Scientist: The target is a DUF1460 domain-containing protein from Pseudomonadota.

Target sequence: MMMLIGAALLTFSGVAAADNGKNLDFYNIEEQQLVDMFAQHQGGTPGQSIKDFSRLFLENPYIANRLVGSSDTQEKLVVDFGELDCFTYLDYVESLRHSTSVHNFIENVMYTRYVNGEVNYLTRKHFFSDWVHGGNKVSDVTHLVGNYVVTAPKILNQKEDGGHYIPGLGVKSRDISYIPGDRVDEDTLSLLEDGDYIGIYTNIAGLDVTHTGIFIRGENGPVLRNASSVSTNMKVVDSPFLEYVKSKPGILVYRATDDNG

Starting nanobody, numbered sequentially along the chain: EVQLVESGGGVVQPGGSLRLSCAASGFTVSDHLLYWYRQAAGIERELIASINFDGDINYVDSVKGRFTISRDNSENTMYLQMNSLRAEDTGLYYCATWDLSRGSITTVWGQGTLVTVSS

Folding the sequences together gives this model.
């Protein structure tokens, strides 16, 4: 099972990669390219913007544990387009779609990844459902696209043995709605939209999802665009959507909204 | 160089009011996410209010309805109006922002201004 959440939640004893003071790296994406895209996408739909910005990251490397911070290590804001995990990939795309400059993009990453933009380990949105409950401009549309939807009560952060994934965070009681993977059909595909954020539901106690990606209608059919830790990938790829999700426990669907509706 | 200087702290009775100022230099307050933090003795510094470049404002529950964050772009200064002060509001008050220098995004803090609420 090659899922990110365990690595991101479980590991930290100060593995900030050698901190030579750099925590901002656009890798192979030029700042002028971003500036041009910000101008081009003003007034456009969220979904089209997400589709276009998400493409910038295709083939970019997957690296787990790039974020800096733990229960005993001070959190730092990290922006690194060359070392992505499945969730930081979504952070960057969502932040880019709100941006009008490189300057305010940095603030948008703060708001996307952290509750109220406060860069702190305990305000980091550790769970995919923190995006809806933590004020990101997304709506849970799982009930709107699914013919059959299951709602599972979760005590997030609480492991089966009673311990916590994130020390000091406490627990978050939430109802998680998902479409079972084997119930994702052509009707559901017709209702999904470019830029829909997809969470892969898990039965693991205390977690809502184990993987995330972006729904995109490609030239050869719908795909899940995702930073993949599969050993033959280790990069951002497009996975055929239905083939990928129908073997999974289920999917959550969060749709980006306009800032003013 | 990005710098922040707080002022306006002092001693006040419960139920009283104070206005704190955070004078900024090296950047324009309308371009940045700005924070107010407070730190009581023996306790970790806590965020209490923030305002971003779009003017979106957030407060923690313990100060909602009593404290008001604002900024004056012509004076390049952020403010915290504190009303209905309580003993538990006693502490050092800091403003903070972020700075980008040589590929690094860091937090910049002011020196702090002391607020004491006592009868």
């Amino acid at each position: 099972m090659m899922m990110l959440i365990g690595a991101a939640l479980l590991t930290f004893s100060g593995v900030a990669a050698a901190d030579n003071g750099k925590n901002l790296d656009f890798y192979n994406i030029e700042e002028q390219q971003l500036v041009d895209m910000f101008a081009q996408h003003q007034g456009g739909t969220p979904g089209q913007s997400i589709k276009d910005f998400s493409r910038l990251f295709l083939e970019n490397p997957y690296i787990a544990n790039r974020l800096v911070g733990s229960s005993d290590t001070q959190e730092k804001l990290v922006v690194d387009f060359g070392e992505l995990d499945c969730f930081t990939y979504l952070d960057y795309v969502e932040s880019l779609r709100h941006s009008t400059s490189v300057h305010n993009f940095i603030e948008n990453v703060m708001y996307t990844r952290y509750v109220n933009g406060e860069v702190n380990y305990l305000t980091r949105k550790h769970f995919f459902s923190d995006w809806v409950h933590g004020g990101n401009k997304v709506s849970d549309v799982t009930h709107l696209v699914g013919n059959y939807v299951v709602t599972a009560p979760k005590i997030l952060n609480q492991k089966e043995d009673g311990g916590h994934y994130i020390p000091g965070l406490g627990v978050k009681s939430r109802d998680i709605s998902y479409i079972p993977g084997d119930r994702v059909d052509e009707d559901t595909l017709s209702l999904l939209e470019d830029g829909d954020y997809i969470g892969i539901y898990t039965n693991i106690a205390g977690l809502d999802v184990t993987h995330t990606g972006i729904f995109i209608r490609g030239e050869n059919g719908p795909v899940l665009r995702n930073a993949s830790s599969v050993s033959t990938n280790m990069k951002v790829v497009d996975s055929p959507f239905l083939e990928y999700v129908k073997s999974k426990p289920g999917i959550l669907v969060y749709r980006a909204t306009d800032d003013n509706g | 160089e990005v710098q922040l200087v707080e002022s306006g702290g002092g001693v006040v009775q419960p139920g009283g009011s104070l206005r704190l100022s955070c004078a900024a230099s090296g950047f324009t307050v309308s371009d940045h996410l700005l924070y107010w933090y407070r730190q009581a003795a023996g306790i970790e510094r806590e965020l209490i209010a923030s305002i971003n470049f779009d003017g979106d404002i957030n407060y923690v529950d313990s100060v909602k309805g009593r404290f008001t964050i604002s900024r004056d772009n012509s004076e390049n200064t952020m403010y915290l109006q504190m009303n209905s002060l309580r003993a538990e509001d006693t502490g050092l008050y800091y403003c903070a922002t972020w700075d980008l220098s040589r590929g690094s995004i860091t937090t910049v803090w002011g020196q702090g201004t002391l607020v004491t609420v006592s009868s």

Colleague: All the structures and binding effects here come from computation rather than measurement.

Scientist: What happens when the binder's leucine 33, in CDR1, changes to tryptophan?

Colleague: That mutant scores far below the starting design, which remains our template. Leu33 lies against the target's helical residues Glu107 and Tyr111, and its backbone hydrogen bonds to Glu107. With tryptophan there is no reliable model of the complex, so I can only infer that the indole ring is too large for the space beside the helix.

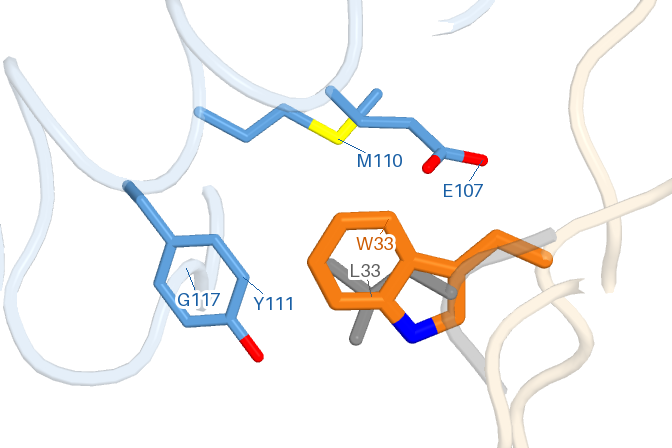
Leucine 33 to tryptophan, with the old side chain in gray, the new one in orange, and target residues Glu107, Met110, Tyr111 and Gly117 in blue. Throughout, dashed lines are the polar contacts of just the one model drawn; the text goes by what most predictions agree on, which may be fewer bonds.

Scientist: What about serine 50 to tyrosine, in CDR2?

Colleague: Predicted affinity decreases sharply, and the template keeps serine. The small Ser50 only grazes the target's Tyr111 and Asn116, and the tyrosine mutant cannot be placed on the target with confidence. Light contact need not mean spare room, and an aromatic ring here may crowd the interface.

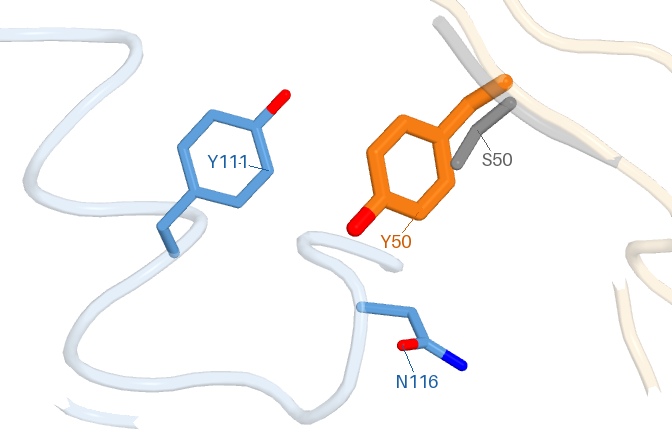
Serine 50 to tyrosine, shown with the target's Tyr111 and Asn116.

Scientist: And asparagine 58 to tyrosine, also in CDR2?

Colleague: The modelled interaction gets stronger, so this mutant becomes the template. Asn58 rests against Asn116 in a target loop, and Tyr58 keeps the same partner. A flat ring may offer that amide a broader surface to lie on, although the contacts alone don't explain the gain.

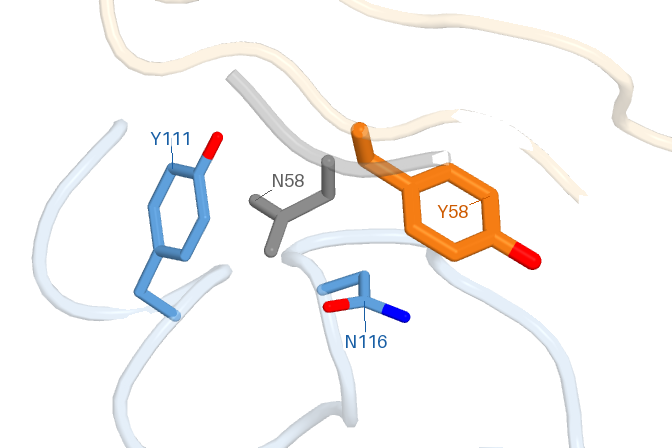
Asparagine 58 to tyrosine, shown with the target's Tyr111 and Asn116.

Scientist: With Tyr58 in place, how does asparagine 52 to valine fare?

Colleague: It is predicted to weaken binding, so asparagine stays. In the template, this CDR2 residue both touches the target's Tyr111 and hydrogen bonds to it. Valine has no polar side-chain group to make such a bond, and it merely brushes the target's Glu107. The binder's neighbouring Phe53 also loses its packing against Glu107. The amide probably helps seat this part of the loop on the helix.

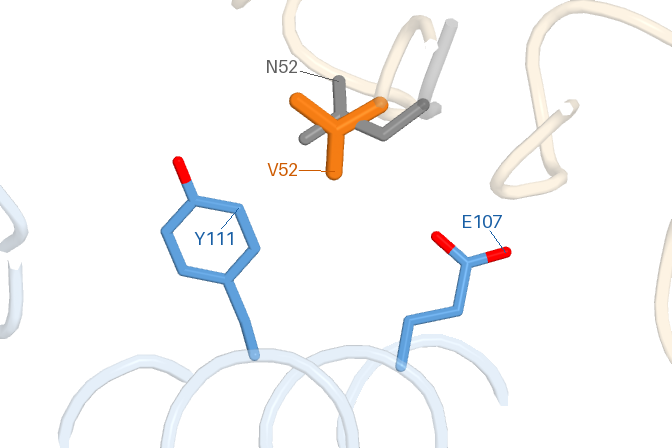
Asparagine 52 to valine, with target residues Glu107 and Tyr111.

Scientist: What does serine 50 to arginine do?

Colleague: It scores below the template and is set aside. Ser50 makes only glancing contact with the target's Asn116 here. Arginine reaches further, lying against the target's Tyr111 and hydrogen bonding to both that residue and the Asn116 backbone. Those added contacts don't account for the decline. Confining a long, charged side chain and stripping away its water may cost more than the bonds return. Together with the tyrosine result, this suggests that position 50 takes bulk poorly.

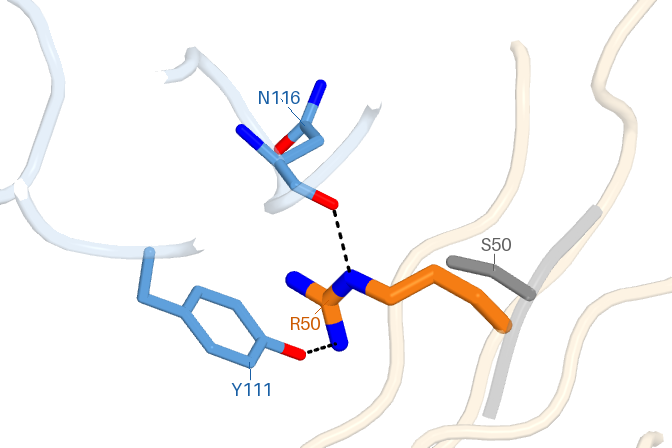
Serine 50 to arginine, with target residues Tyr111 and Asn116.

Scientist: In CDR3, what is the effect of leucine 100 to tryptophan?

Colleague: Predicted affinity decreases, and leucine is retained. Leu100 meets the target's Leu24 in a simple hydrophobic pairing. Tryptophan keeps that contact and extends to the target's His103 and Ile106, but the binder's Trp98 loses those same partners and picks up the target's Leu77 and Val119. The hydrogen bond from the binder's framework Tyr37 to the target's Glu118 disappears too. The new ring seems to compete with Trp98 for a surface that was already well covered.

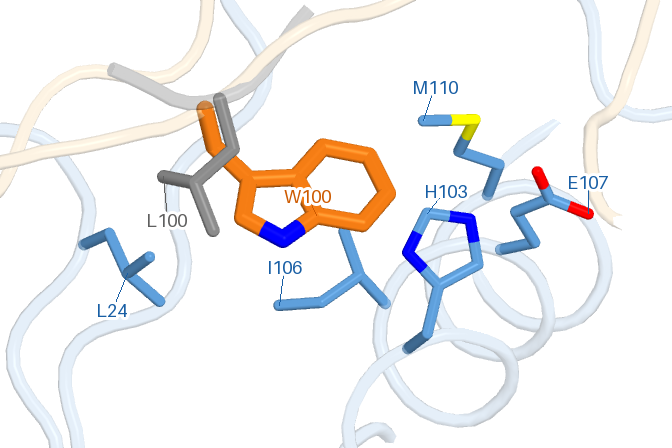
Leucine 100 to tryptophan, shown with the target's Leu24, His103, Ile106, Glu107 and Met110.

Scientist: Suppose the binder takes leucine 33 to phenylalanine together with phenylalanine 53 to tyrosine.

Colleague: The pair is predicted to be strongly deleterious, and neither is kept. In the template, Leu33 sits against the target's Glu107 and Tyr111, while Phe53 in CDR2 covers Asn104 and Glu107 on that helical surface. The double mutant yields no trustworthy binding arrangement. Crowding by a ring at position 33 would fit the earlier tryptophan result, but the extra hydroxyl at position 53 could also contribute, and this mutant cannot separate them.

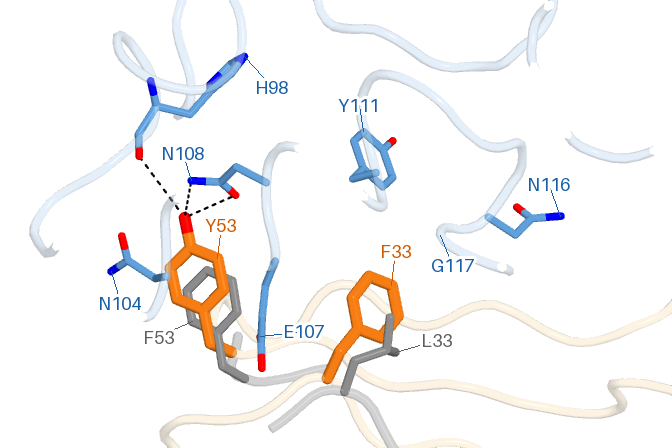
Leucine 33 to phenylalanine and phenylalanine 53 to tyrosine, with target residues including Asn104, Glu107 and Tyr111.

Scientist: How about aspartate 31 to glycine combined with serine 50 to glycine?

Colleague: The modelled interaction gets much weaker, so the template stands. Asp31 in CDR1 hydrogen bonds through its backbone to the target's His103, and Ser50 just reaches the target's Asn116. How the mutant would dock is uncertain. Glycine can still make a backbone bond, but its flexibility might loosen CDR1 or the strand carrying position 50. Either substitution, or both, could be responsible.

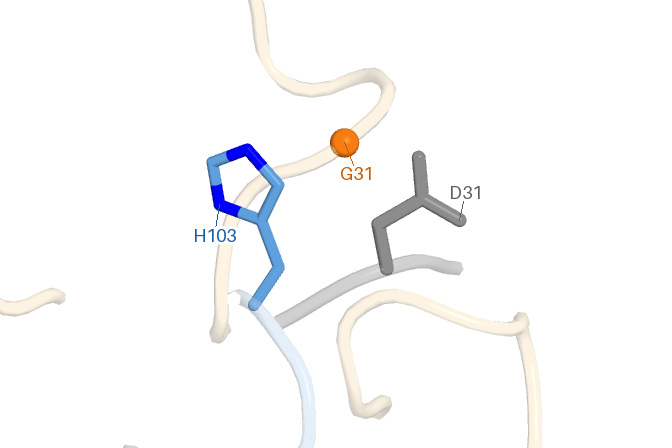
Aspartate 31 to glycine, shown with the target's His103.

Scientist: What follows from tyrosine 35 to lysine, in CDR1?

Colleague: That substitution is predicted to be deleterious and is dropped. Tyr35 hydrogen bonds to the backbone of Gly117 in a target loop. Lysine only skims Gly117, Glu118 and Val119 there, and the binder's Tyr37 loses its bond to Glu118. A positive charge near a glutamate might look attractive, yet no salt bridge appears. The rigid ring probably holds its hydroxyl in place in a way that a flexible lysine cannot imitate.

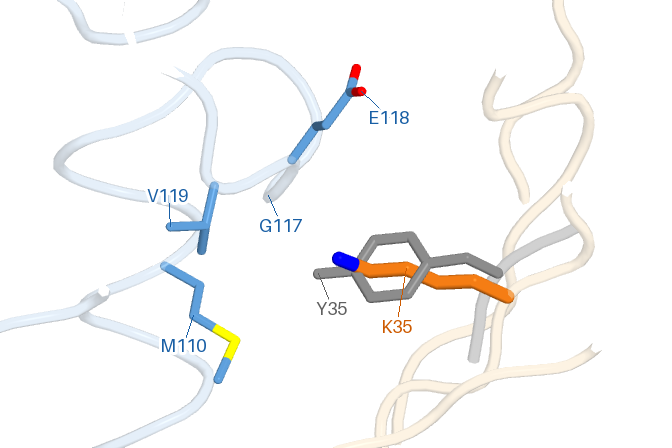
Tyrosine 35 to lysine, with target residues Met110, Gly117, Glu118 and Val119.

Scientist: And leucine 33 to tryptophan on the current template, which carries Tyr58?

Colleague: Again predicted affinity decreases steeply, and Leu33 stays. Leucine still has its backbone bond to the target's Glu107 and its packing against Glu107 and Tyr111, while tryptophan again leaves the complex unresolved. Whatever Tyr58 adds, it does not offset what looks like a poor fit against the helix.

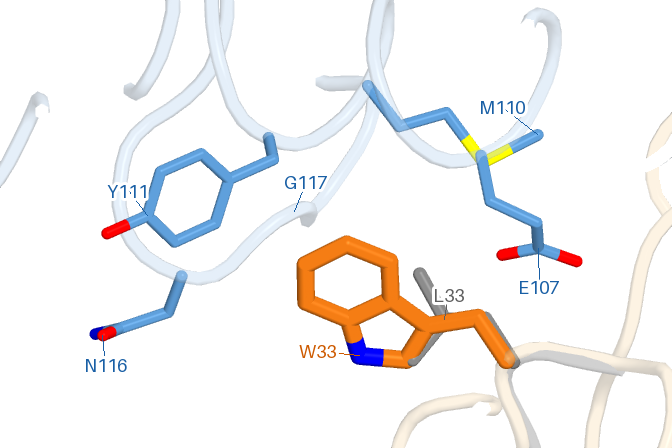
Leucine 33 to tryptophan, shown with the target's Glu107, Met110, Tyr111, Asn116 and Gly117.

Scientist: What happens with tryptophan 98 to glycine, in CDR3?

Colleague: It is predicted to weaken binding greatly, so the template keeps tryptophan. Trp98 spreads across the target's His103, Ile106, Glu107 and Met110, and also hydrogen bonds to Glu107. An indole suits this mixed helical face because it combines a wide nonpolar surface with a hydrogen bond donor. Glycine removes the whole side chain, and no dependable bound structure emerges, which suggests that Trp98 is an anchor.

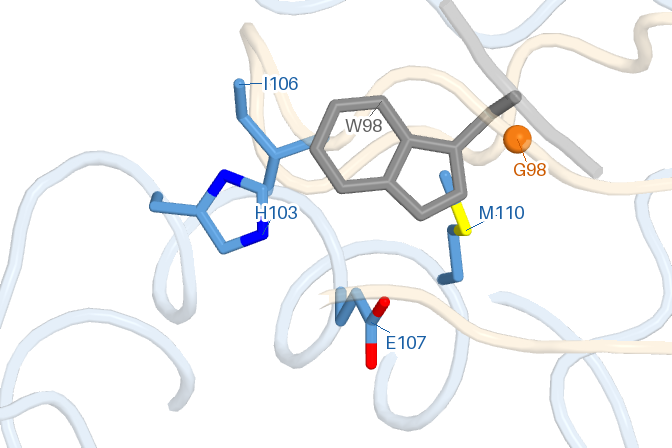
Tryptophan 98 to glycine, laid onto the template's pose, with target residues His103, Ile106, Glu107 and Met110.

Scientist: How does phenylalanine 53 to leucine compare with the template?

Colleague: It scores far below it and is not carried forward. Both side chains lie against the target's Asn104 and Glu107, so the contacts leave this large drop unexplained. One possibility is that a branched aliphatic group fits these polar residues less comfortably than a flat ring does.

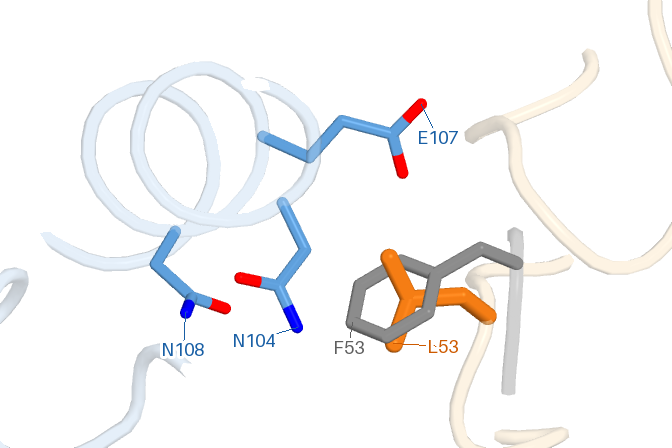
Phenylalanine 53 to leucine, shown with the target's Asn104, Glu107 and Asn108.

Scientist: What about serine 104 to isoleucine with threonine 106 to glutamate, both in the binder's CDR3?

Colleague: Together they are predicted to strengthen binding, and both enter the template. The binder's Ser104 hydrogen bonds to the backbone of the target's Gly21, whereas Ile104 lies against that glycine, whose lack of a side chain may let a nonpolar group come close. Binder position 106 has no persistent contact with the target as either threonine or glutamate. Elsewhere, the binder's Phe53 stops packing against the target's Glu107. The gain could come from the new packing or from an indirect effect of the glutamate, so neither substitution gets the credit alone.

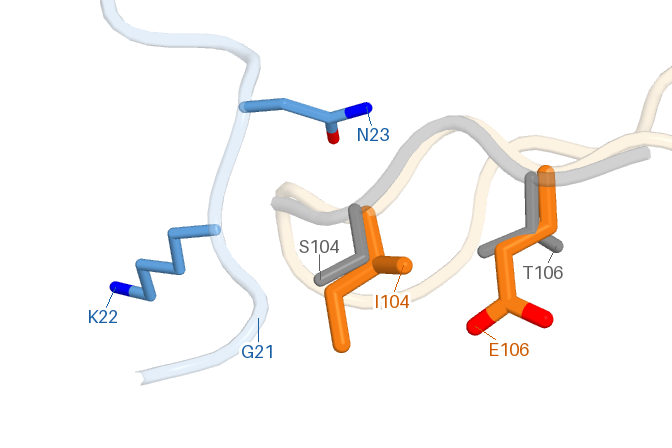
Serine 104 to isoleucine and threonine 106 to glutamate, with target residues Gly21, Lys22 and Asn23.

Scientist: Between those positions, what does isoleucine 105 to alanine do?

Colleague: The modelled interaction becomes far weaker, and isoleucine remains. Ile105 nestles among the target's loop residues Asn23, Leu24 and Leu77, with a backbone hydrogen bond to Asn23. The alanine mutant has no convincing placement on the target. Its methyl group is probably too short to reach the leucines, and losing that hydrophobic support may unsettle the backbone bond as well.

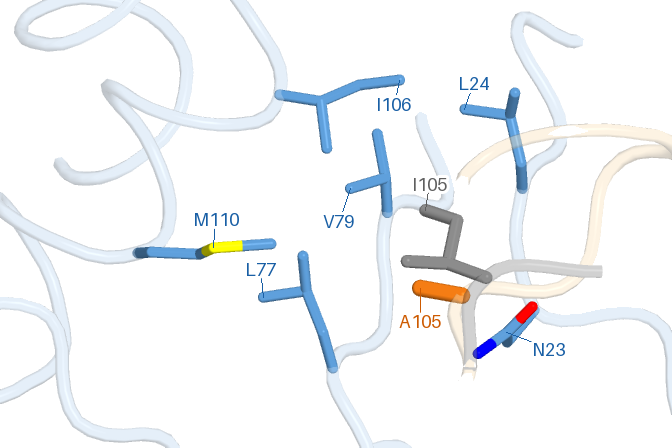
Isoleucine 105 to alanine, laid onto the template's pose, with target residues including Asn23, Leu24, Leu77 and Val79.

Scientist: And phenylalanine 53 to glycine, back in CDR2?

Colleague: Predicted affinity increases, making this mutant the template. Beforehand, Phe53 rests on the target's Asn104 and hydrogen bonds through its backbone to Glu107. Gly53 hardly meets Glu107 at all, so added contact cannot be the reason. Perhaps a bulky hydrophobic group is awkward on this polar patch, leucine more so than phenylalanine, or glycine lets the loop turn more easily. Both ideas are inferences, and the leucine mutant comes from an earlier template.

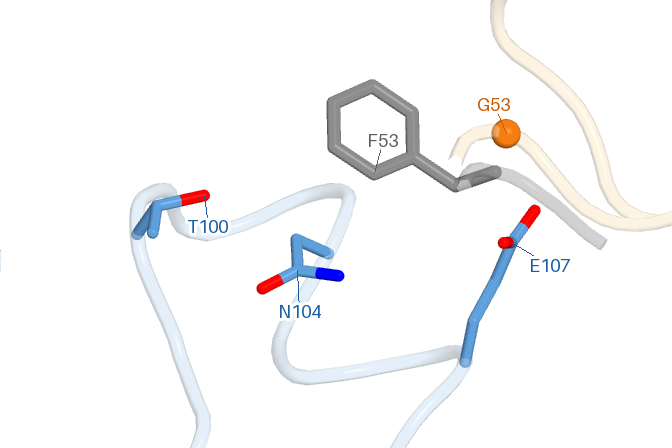
Phenylalanine 53 to glycine, shown with the target's Thr100, Asn104 and Glu107.

Scientist: Which design ranks highest overall?

Colleague: The one carrying Gly53, Tyr58, Ile104 and Glu106. It scores far above the starting nanobody, and its interface is predicted with confidence.

Its sequence is: EVQLVESGGGVVQPGGSLRLSCAASGFTVSDHLLYWYRQAAGIERELIASINGDGDIYYVDSVKGRFTISRDNSENTMYLQMNSLRAEDTGLYYCATWDLSRGIIETVWGQGTLVTVSS

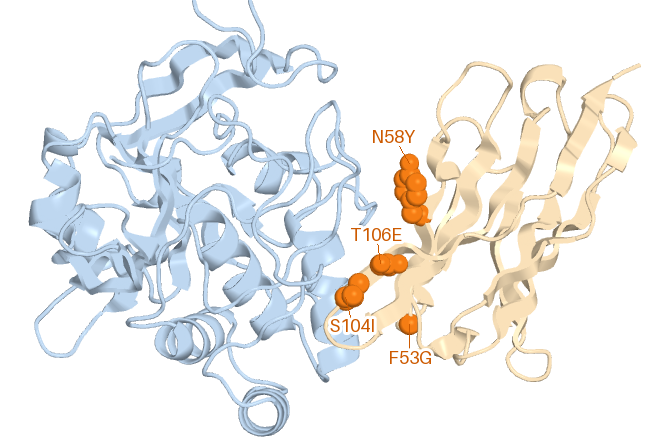
The whole final complex, with the target in pale blue, the binder in pale orange and the side chains that differ from the start as orange spheres.

Scientist: So what does this target want from a binder?

Colleague: Against the target's helical face, the predictions favor a binder with tryptophan at 98, a medium-sized leucine at 33 and a hydrogen-bonding asparagine at 52, while Asp31 and His32 in CDR1 meet the target's His103. Around the target's Leu24 they favor aliphatic side chains in CDR3, Leu100 and Ile105, alongside backbone bonds from Gly103 and Ile105. The target loop from Asn116 to Glu118 is matched by binder tyrosines at 35, 37 and 58, with framework Leu47 beside them. The predictions also prefer serine at binder position 50, glycine at 53, and Ile104 with Glu106 as a pair.

They argue against large rings at 33, bulk at 50, leucine at 53 and tryptophan at 100. They also disfavor cutting back Trp98 or Ile105, or giving up the hydrogen bonds of Tyr35 and Asn52. In these models, a side chain that fits its space and leaves its neighbours in place tends to do better than one that simply touches more of the target.